Ranked minibinder mutants against an antiterminator Q family protein

The target is an antiterminator Q family protein from Enterobacter.

Target sequence: MQNQGIAAARDDALIIDCCLAKLKLKRPDEYDLIFDHYVKDVSKRAIGRRLKLSEGMVRIKFLMAEGFVEGCLSMLDIKLEMDDWH

Starting binder sequence: SNSWENMSPEEQEFYIRTAQLFGLVAGALAAQQGVLRFAEEDEGRNDPEVQAFVESQRDQFAKIDRLADLTAQYPNPLDAPEELVEELEAFFA

Predicted complex (target, then binder):
């Protein structure tokens, strides 16, 4: 019986929602950048002009925000490995 | 060493909470390594704001390194000492 993406996708969504809520609570500016870029399709260059940040500092803020999300996703990888792999 | 169904509800909740905190440490370390690489080997090298940011984060980055080393000692989050879990909760509060 093959791995079921449906169950993993549900667990993924719950974990991601919790981590995004924590990101919004603790780092609202980073949450807004993620939302503007990935949902509203605003370029990172336009974000930098609006916030008066150098291109390098926009990259830094995205690295920090995406690292937070990456940590959440690494937890999903651990759960998927434990649940259905063996 | 116990399977999930043999754990008390308190042990199950502790496992989930602690595993989430371990994941946050891994993400913080990955972000730190990316930031340091950008600042040292990429366009950030010549950006004074990036350099000032990295310097301002020196103590925070050192804490992340230490927490990553500590969590690596407990491949099973159930074995994590309560003091470590409390420290992680404070760090990510």
């Amino acid at each position: 019986m093959q791995n079921q993406g449906i169950a993993a996708a549900r667990d993924d969504a719950l974990i991601i929602d919790c981590c995004l809520a924590k990101l919004k609570l603790k780092r609202p500016d980073e949450y807004d950048l993620i939302f503007d870029h990935y949902v509203k399709d605003v370029s990172k260059r336009a974000i930098g002009r609006r916030l008066k940040l150098s291109e390098g500092m926009v990259r830094i803020k995205f690295l920090m925000a995406e690292g937070f999300v990456e940590g959440c996703l690494s937890m999903l990888d651990i759960k998927l490995e434990m649940d259905d792999w063996h | 060493s116990n399977s999930w169904e043999n754990m008390s509800p308190e042990e199950q909740e502790f496992y989930i909470r602690t595993a989430q905190l371990f994941g946050l440490v891994a993400g913080a370390l990955a972000a730190q390594q990316g930031v340091l690489r950008f600042a040292e080997e990429d366009e950030g090298r010549n950006d004074p704001e990036v350099q000032a940011f990295v310097e301002s984060q020196r103590d925070q980055f050192a804490k992340i390194d230490r927490l990553a080393d500590l969590t690596a000692q407990y491949p099973n989050p159930l074995d994590a000492p309560e003091e470590l879990v409390e420290e992680l909760e404070a760090f990510f509060a």

All structures and binding effects described here are computed; none has been measured.

(1) The D47Q, V50Y mutant scores far below the starting design. Binder Asp47 originally hydrogen-bonds from a loop to target Ser54, while Val50, in the binder's second helix, rests against target Gly56 and Ile60. The mutant cannot be placed reliably on the target. A lost hydrogen bond or crowding by tyrosine could be responsible. The start remains the working design.

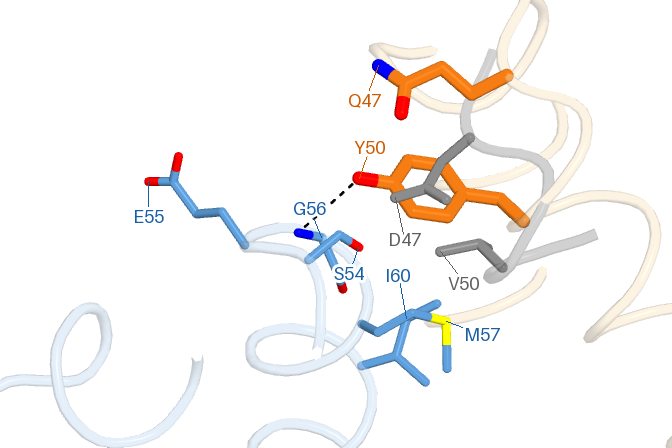
D47Q and V50Y (old side chains gray, new ones orange) near target Ser54, Gly56 and Ile60 (blue). The close-ups each come from a single predicted structure, whose polar contacts are dashed; the discussion ignores those that don't recur across predictions.

(2) A31P, in the binder's first helix, is strongly favored by the calculation and enters the working design. Alanine contacts target Met64; proline reaches Gly67 as well. The binder shifts, bringing its Trp4, Ala19 and Phe22 against target Ala7, Ile15 and Met75, respectively, and separating its Tyr15 from target Met82. Proline often bends helices, so the benefit may come from this overall repositioning.

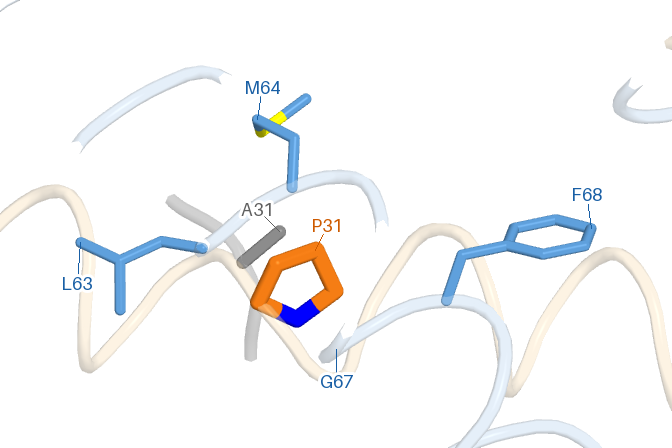
A31P beside target Leu63, Met64, Gly67 and Phe68.

(3) The first-helix edits A19S and A26L are together predicted to be highly deleterious. Binder Leu26 adds target Gly71 to alanine's contact with Met75, but binder Ser19 gives up target Ile15 and only grazes Met75. The binder moves, and its Trp4 and Ile16 leave target Asp11. Either polarity at position 19 or bulk at 26 may be the cause.

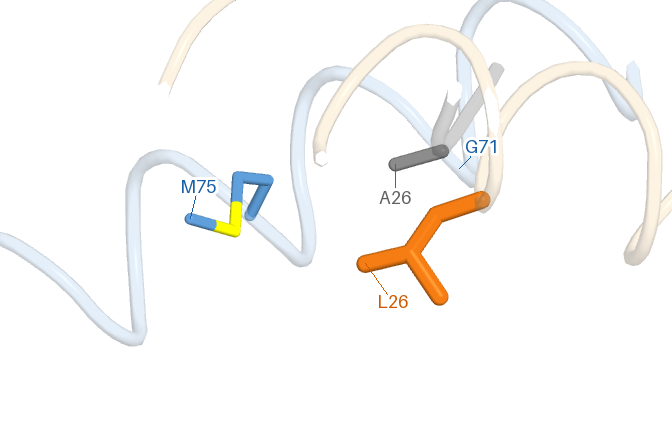
A26L with target Gly71 and Met75.

(4) I16R scores far below the working design. Binder Ile16, in the first helix, lies against target Asp11. Arginine could in principle pair with that acid, yet it finds no stable partner, and the displaced binder loses contacts through its Trp4 and Ala19. A nearby opposite charge does not guarantee a salt bridge.

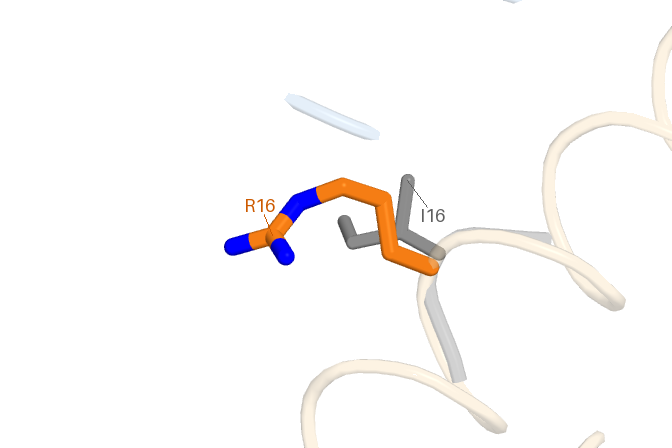
I16R, with the earlier binder overlaid on the mutant's pose and no target residue near enough to draw.

(5) The calculation strongly disfavors N2S with G27N. The loop edit removes binder Asn2's contact with target Met1. In the first helix, Gly27 skims target Gly67, Phe68, Gly71 and Cys72, whereas asparagine hydrogen-bonds to target Ser74 and the Gly71 backbone. The binder shifts off target Ala7 and Asp11. Glycine may allow a closer approach, although the edits are not separated.

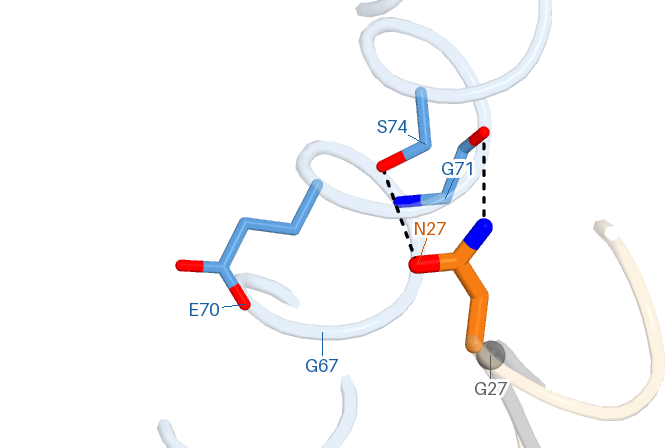
G27N near target Gly67, Glu70, Gly71 and Ser74, with the earlier binder overlaid on the mutant's pose.

(6) Combining P31L and D47T is predicted to be very deleterious. In the working design, Pro31 meets target Met64 and Gly67, and binder Asp47 hydrogen-bonds to target Ser54 and the Gly56 backbone. The mutant yields no dependable complex, so contacts cannot show which edit matters more.

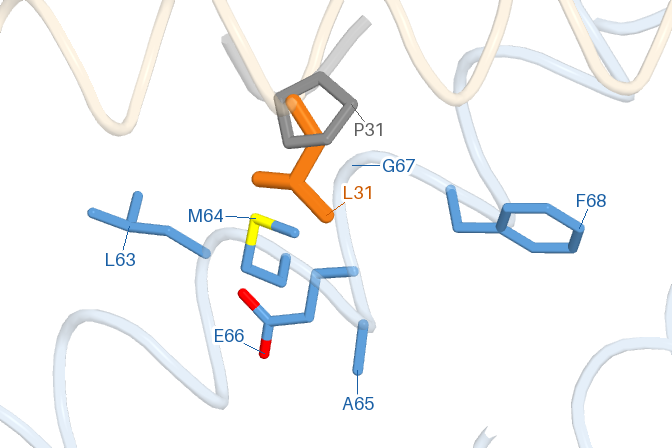
P31L superposed on the working design's pose, near target Met64, Gly67 and Phe68.

(7) P77L is predicted to be neutral and is not retained here. The binder's loop proline has no consistent partner, and leucine only brushes target Met82. Binder Gln20 gains a hydrogen bond to the backbone of target Leu14, without evident benefit.

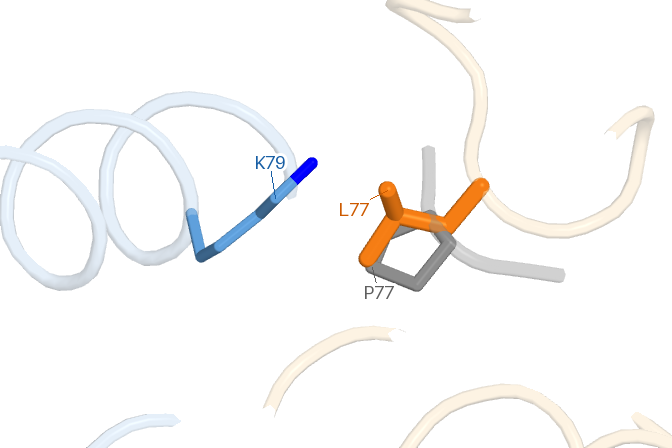
P77L near target Lys79.

(8) The F38W mutant is heavily disfavored by the calculation. Binder Phe38, in the first helix, nestles among target Gly56, Arg59, Ile60 and Leu63. With tryptophan the binder's placement becomes uncertain, suggesting that the double ring is too large for this site.

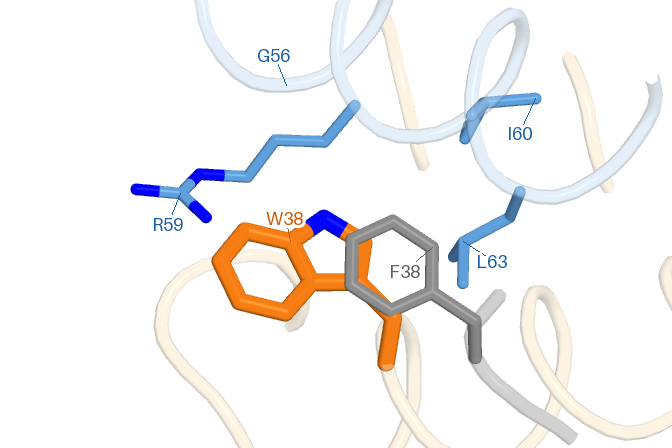
F38W among target Gly56, Arg59, Ile60 and Leu63.

(9) F38K scores far below the working design, and no reliable complex emerges. Lysine removes the ring that covers target Ile60 and Leu63 and would bring a positive charge near target Arg59. Both changes plausibly suit this largely nonpolar patch poorly.

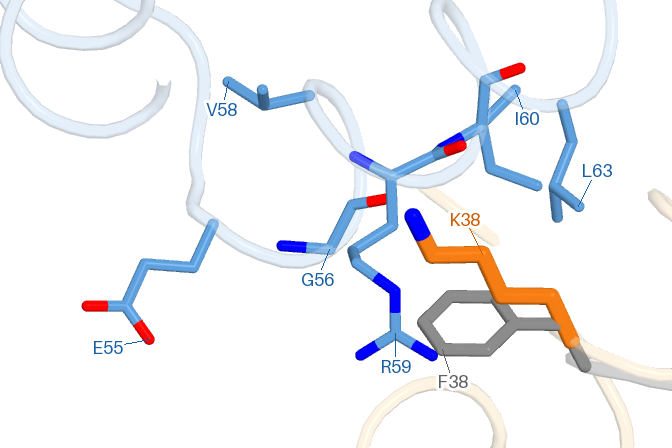
F38K superposed on the working design's pose, near target Gly56, Arg59, Ile60 and Leu63.

(10) Q20D and G23T, both in the first helix, are together predicted to be beneficial and are carried forward. Binder position 20 trades contacts with target Ile15 and Cys18 for a salt bridge to Lys22. Where glycine made only glancing contact, binder Thr23 fits against target Lys22, Cys72, Met75 and Leu76. The binder shifts, leaving target Ala7 and Asp11 and engaging Lys26. Charge pairing and fuller packing may both contribute.

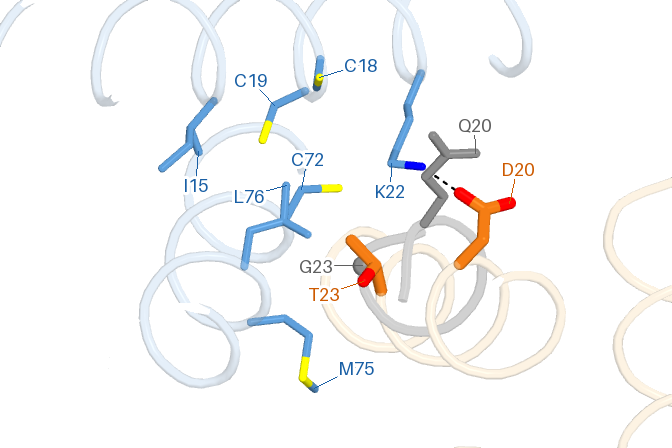
Q20D and G23T with target Ile15, Cys18, Lys22, Cys72, Met75 and Leu76.

(11) A19L with F38Y scores level with the working design, which is unchanged. Binder Leu19 adds target Leu76 to alanine's contact with Lys79. Binder Tyr38 keeps target Arg59, Ile60 and Leu63 but not Gly56, and binder Asp47 loses its bond to target Ser54. Gains and losses may cancel.

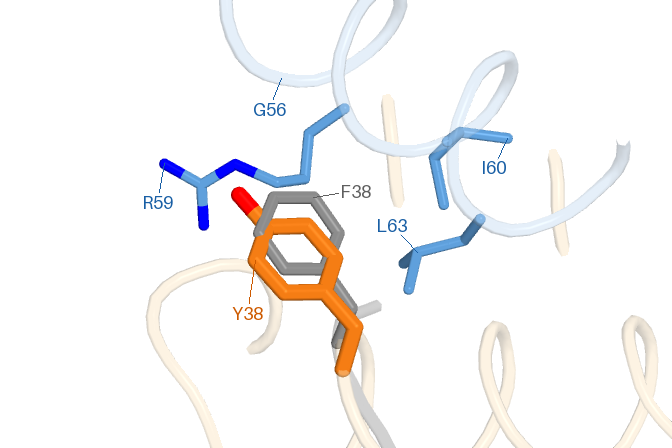
F38Y beside target Gly56, Arg59, Ile60 and Leu63.

(12) A19L with P77L is favored by the calculation, and both join the working design. Binder Leu19 extends beyond target Lys79 to Met1 and Leu76, while binder Leu77, unlike proline, also leans on Lys79. Binder Asn2 and Trp4 gain backbone hydrogen bonds to target Asp84, and Trp4 meets target Trp85. Each edit appeared earlier in a neutral mutant, so the leucines may cooperate, although the surrounding sequences differed.

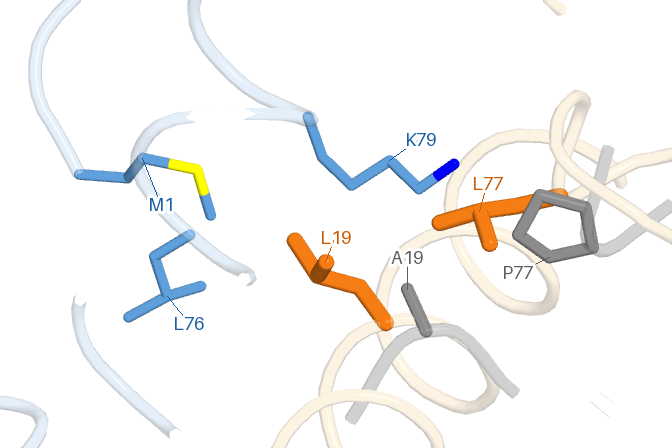
A19L and P77L with target Met1, Leu76 and Lys79.

(13) The N2I, T23V mutant is predicted to be neutral and is set aside. Binder Ile2 preserves the backbone bond to target Asp84, which needs no particular side chain. Binder Val23 keeps threonine's contacts and adds target Met75, suggesting that the small branched shape matters more than the hydroxyl.

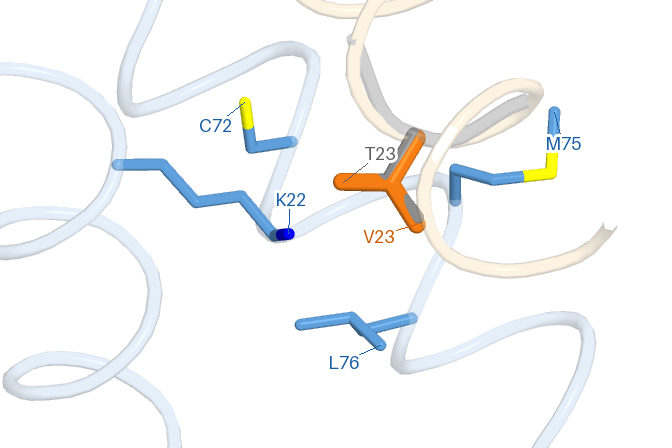
T23V among target Lys22, Cys72, Met75 and Leu76.

(14) The calculation neither favors nor disfavors A26V with P75E, and the pair is not kept. Binder Val26 touches target Gly71 as well as Met75. In a binder loop, Glu75 retains proline's backbone bond to target Lys79 and reaches Met82. The extra contacts bring no predicted advantage.

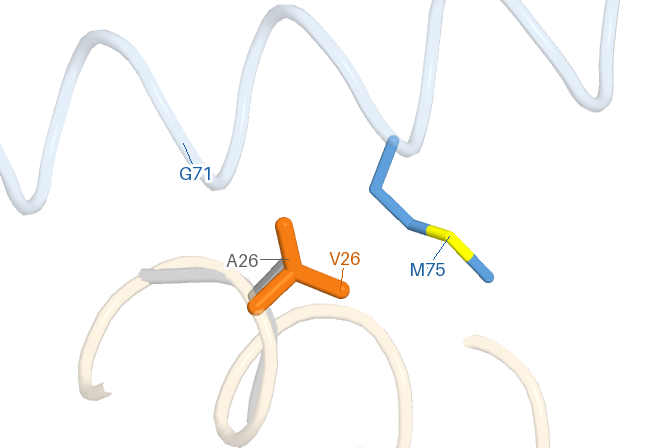
A26V beside target Gly71 and Met75.

(15) D20Y with G27I scores far below the working design. Binder Tyr20 forfeits the salt bridge to target Lys22 and finds no replacement. Binder Ile27 presses on target Phe68, Gly71 and Cys72, which glycine only skimmed, and the shifted binder releases target Asp84 and Trp85. Lost charge pairing, added bulk or both could explain this.

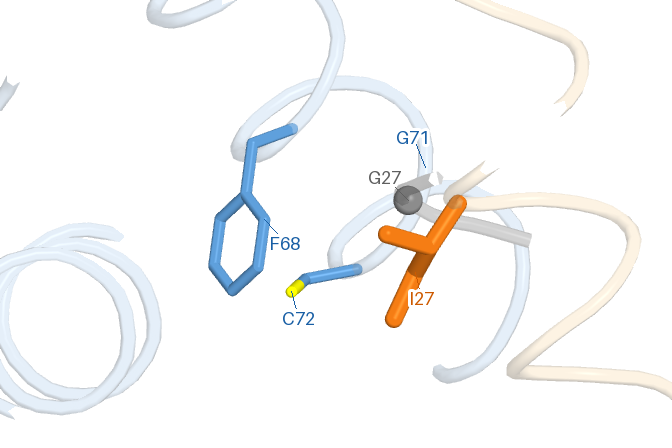
G27I with target Phe68, Gly71 and Cys72.

(16) Together, T23N and L77Q are predicted to be strongly deleterious. Binder position 23 exchanges target Lys22, Cys72 and Leu76 for Met75 alone, and binder Gln77 leaves target Lys79. The binder's N-terminal contacts with target Asp84 and Trp85 also disappear. Polar amides probably pack less well at one or both positions.

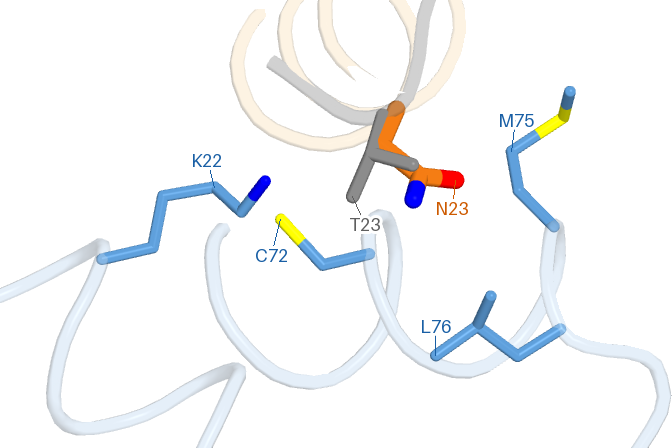
T23N near target Lys22, Cys72, Met75 and Leu76.

(17) W4F, in the binder's N-terminal loop, scores about the same as the working design and is not adopted. Tryptophan contacts target Trp85 and bonds through its backbone to Asp84; phenylalanine holds neither steadily. The contacts do not explain why this costs so little.

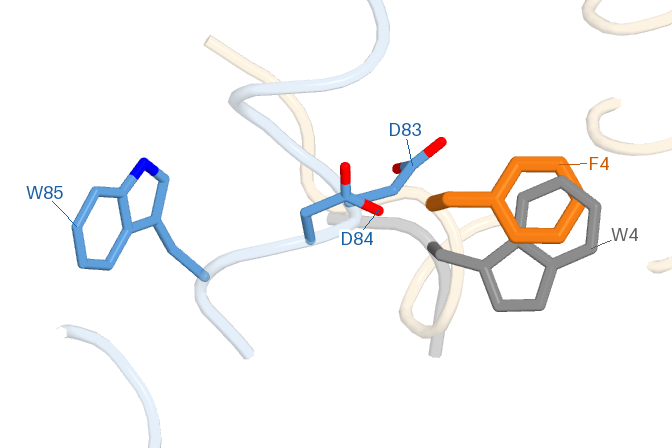
W4F near target Asp83, Asp84 and Trp85.

(18) E5K is predicted to be neutral, leaving the working design as it is. Both side chains at this binder loop position lie against target His86, and lysine adds a hydrogen bond to its backbone. Charge here appears to matter little.

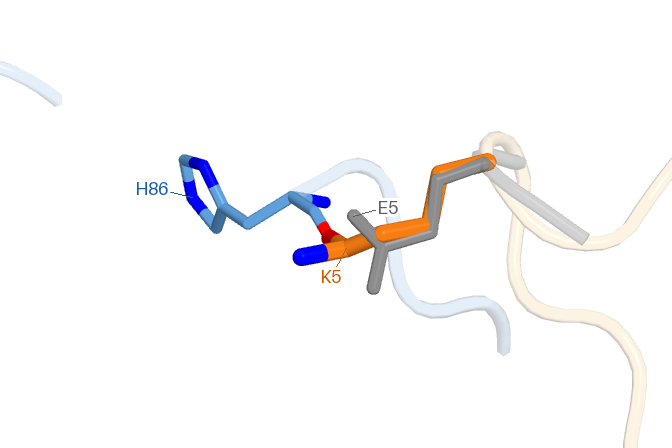
E5K beside target His86.

(19) The P31A, F38Y mutant scores on a par with the working design and is not retained. Binder Ala31 keeps target Met64 and swaps Gly67 for Phe68. Binder Tyr38 loses target Gly56, and hydrogen bonds from binder Asp47 and Glu49 around target Ser54 are lost. Proline, despite its earlier large benefit, seems dispensable in this context.

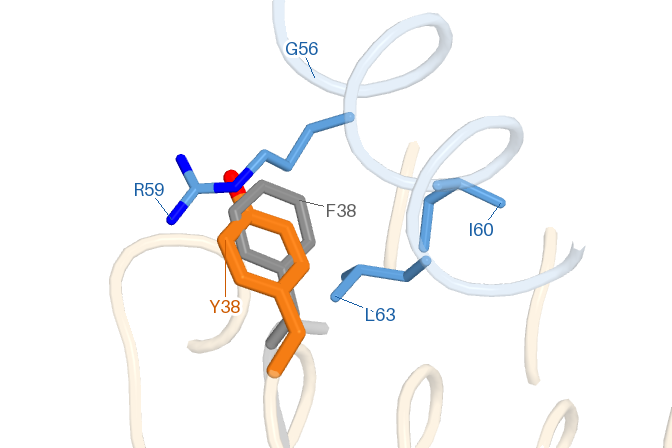
F38Y with target Gly56, Arg59, Ile60 and Leu63.

The best design overall is mutant 12, which carries A19L, Q20D, G23T, A31P and P77L. It scores far above the start, and its interface is predicted with confidence.

Final binder sequence: SNSWENMSPEEQEFYIRTLDLFTLVAGALAPQQGVLRFAEEDEGRNDPEVQAFVESQRDQFAKIDRLADLTAQYPNLLDAPEELVEELEAFFA

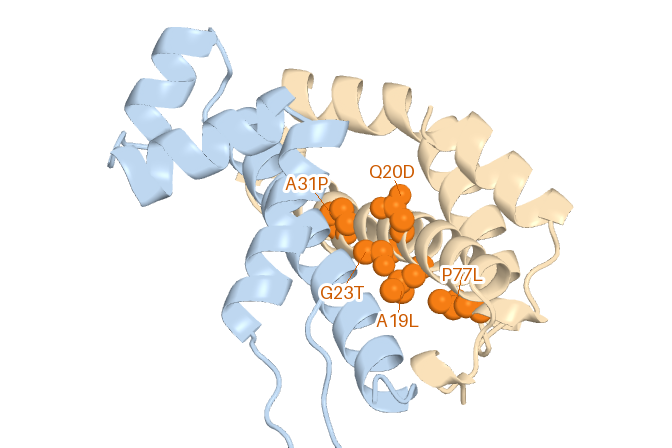
The final complex, with the target pale blue, the binder pale orange and side chains that differ from the start as orange spheres.

The predictions favor a binder whose first helix lies closely along the target's helical surface. On that helix they favor leucine at 19 against target Leu76 and Lys79, supported by a loop leucine at 77. They also favor aspartate at 20, facing target Lys22, together with a small branched residue, threonine or valine, at 23. Binder position 31 suits a compact residue against target Met64, either proline or, in some contexts, alanine. Position 38 calls for a single aromatic ring over target Ile60 and Leu63, with tyrosine tolerated in place of phenylalanine. Binder Ile16, Gly27, Asp47 and Val50 are best preserved, whereas loop positions 2, 4, 5 and 75 accept some variation.

The clearest things to avoid in the binder are tryptophan or lysine at 38 and arginine at 16. On the weaker evidence of paired edits, the predictions also disfavor larger residues at 27 and 50, leucine at 26 or 31, serine at 19, amides at 23 and 77, and loss of the aspartate at 20 or 47.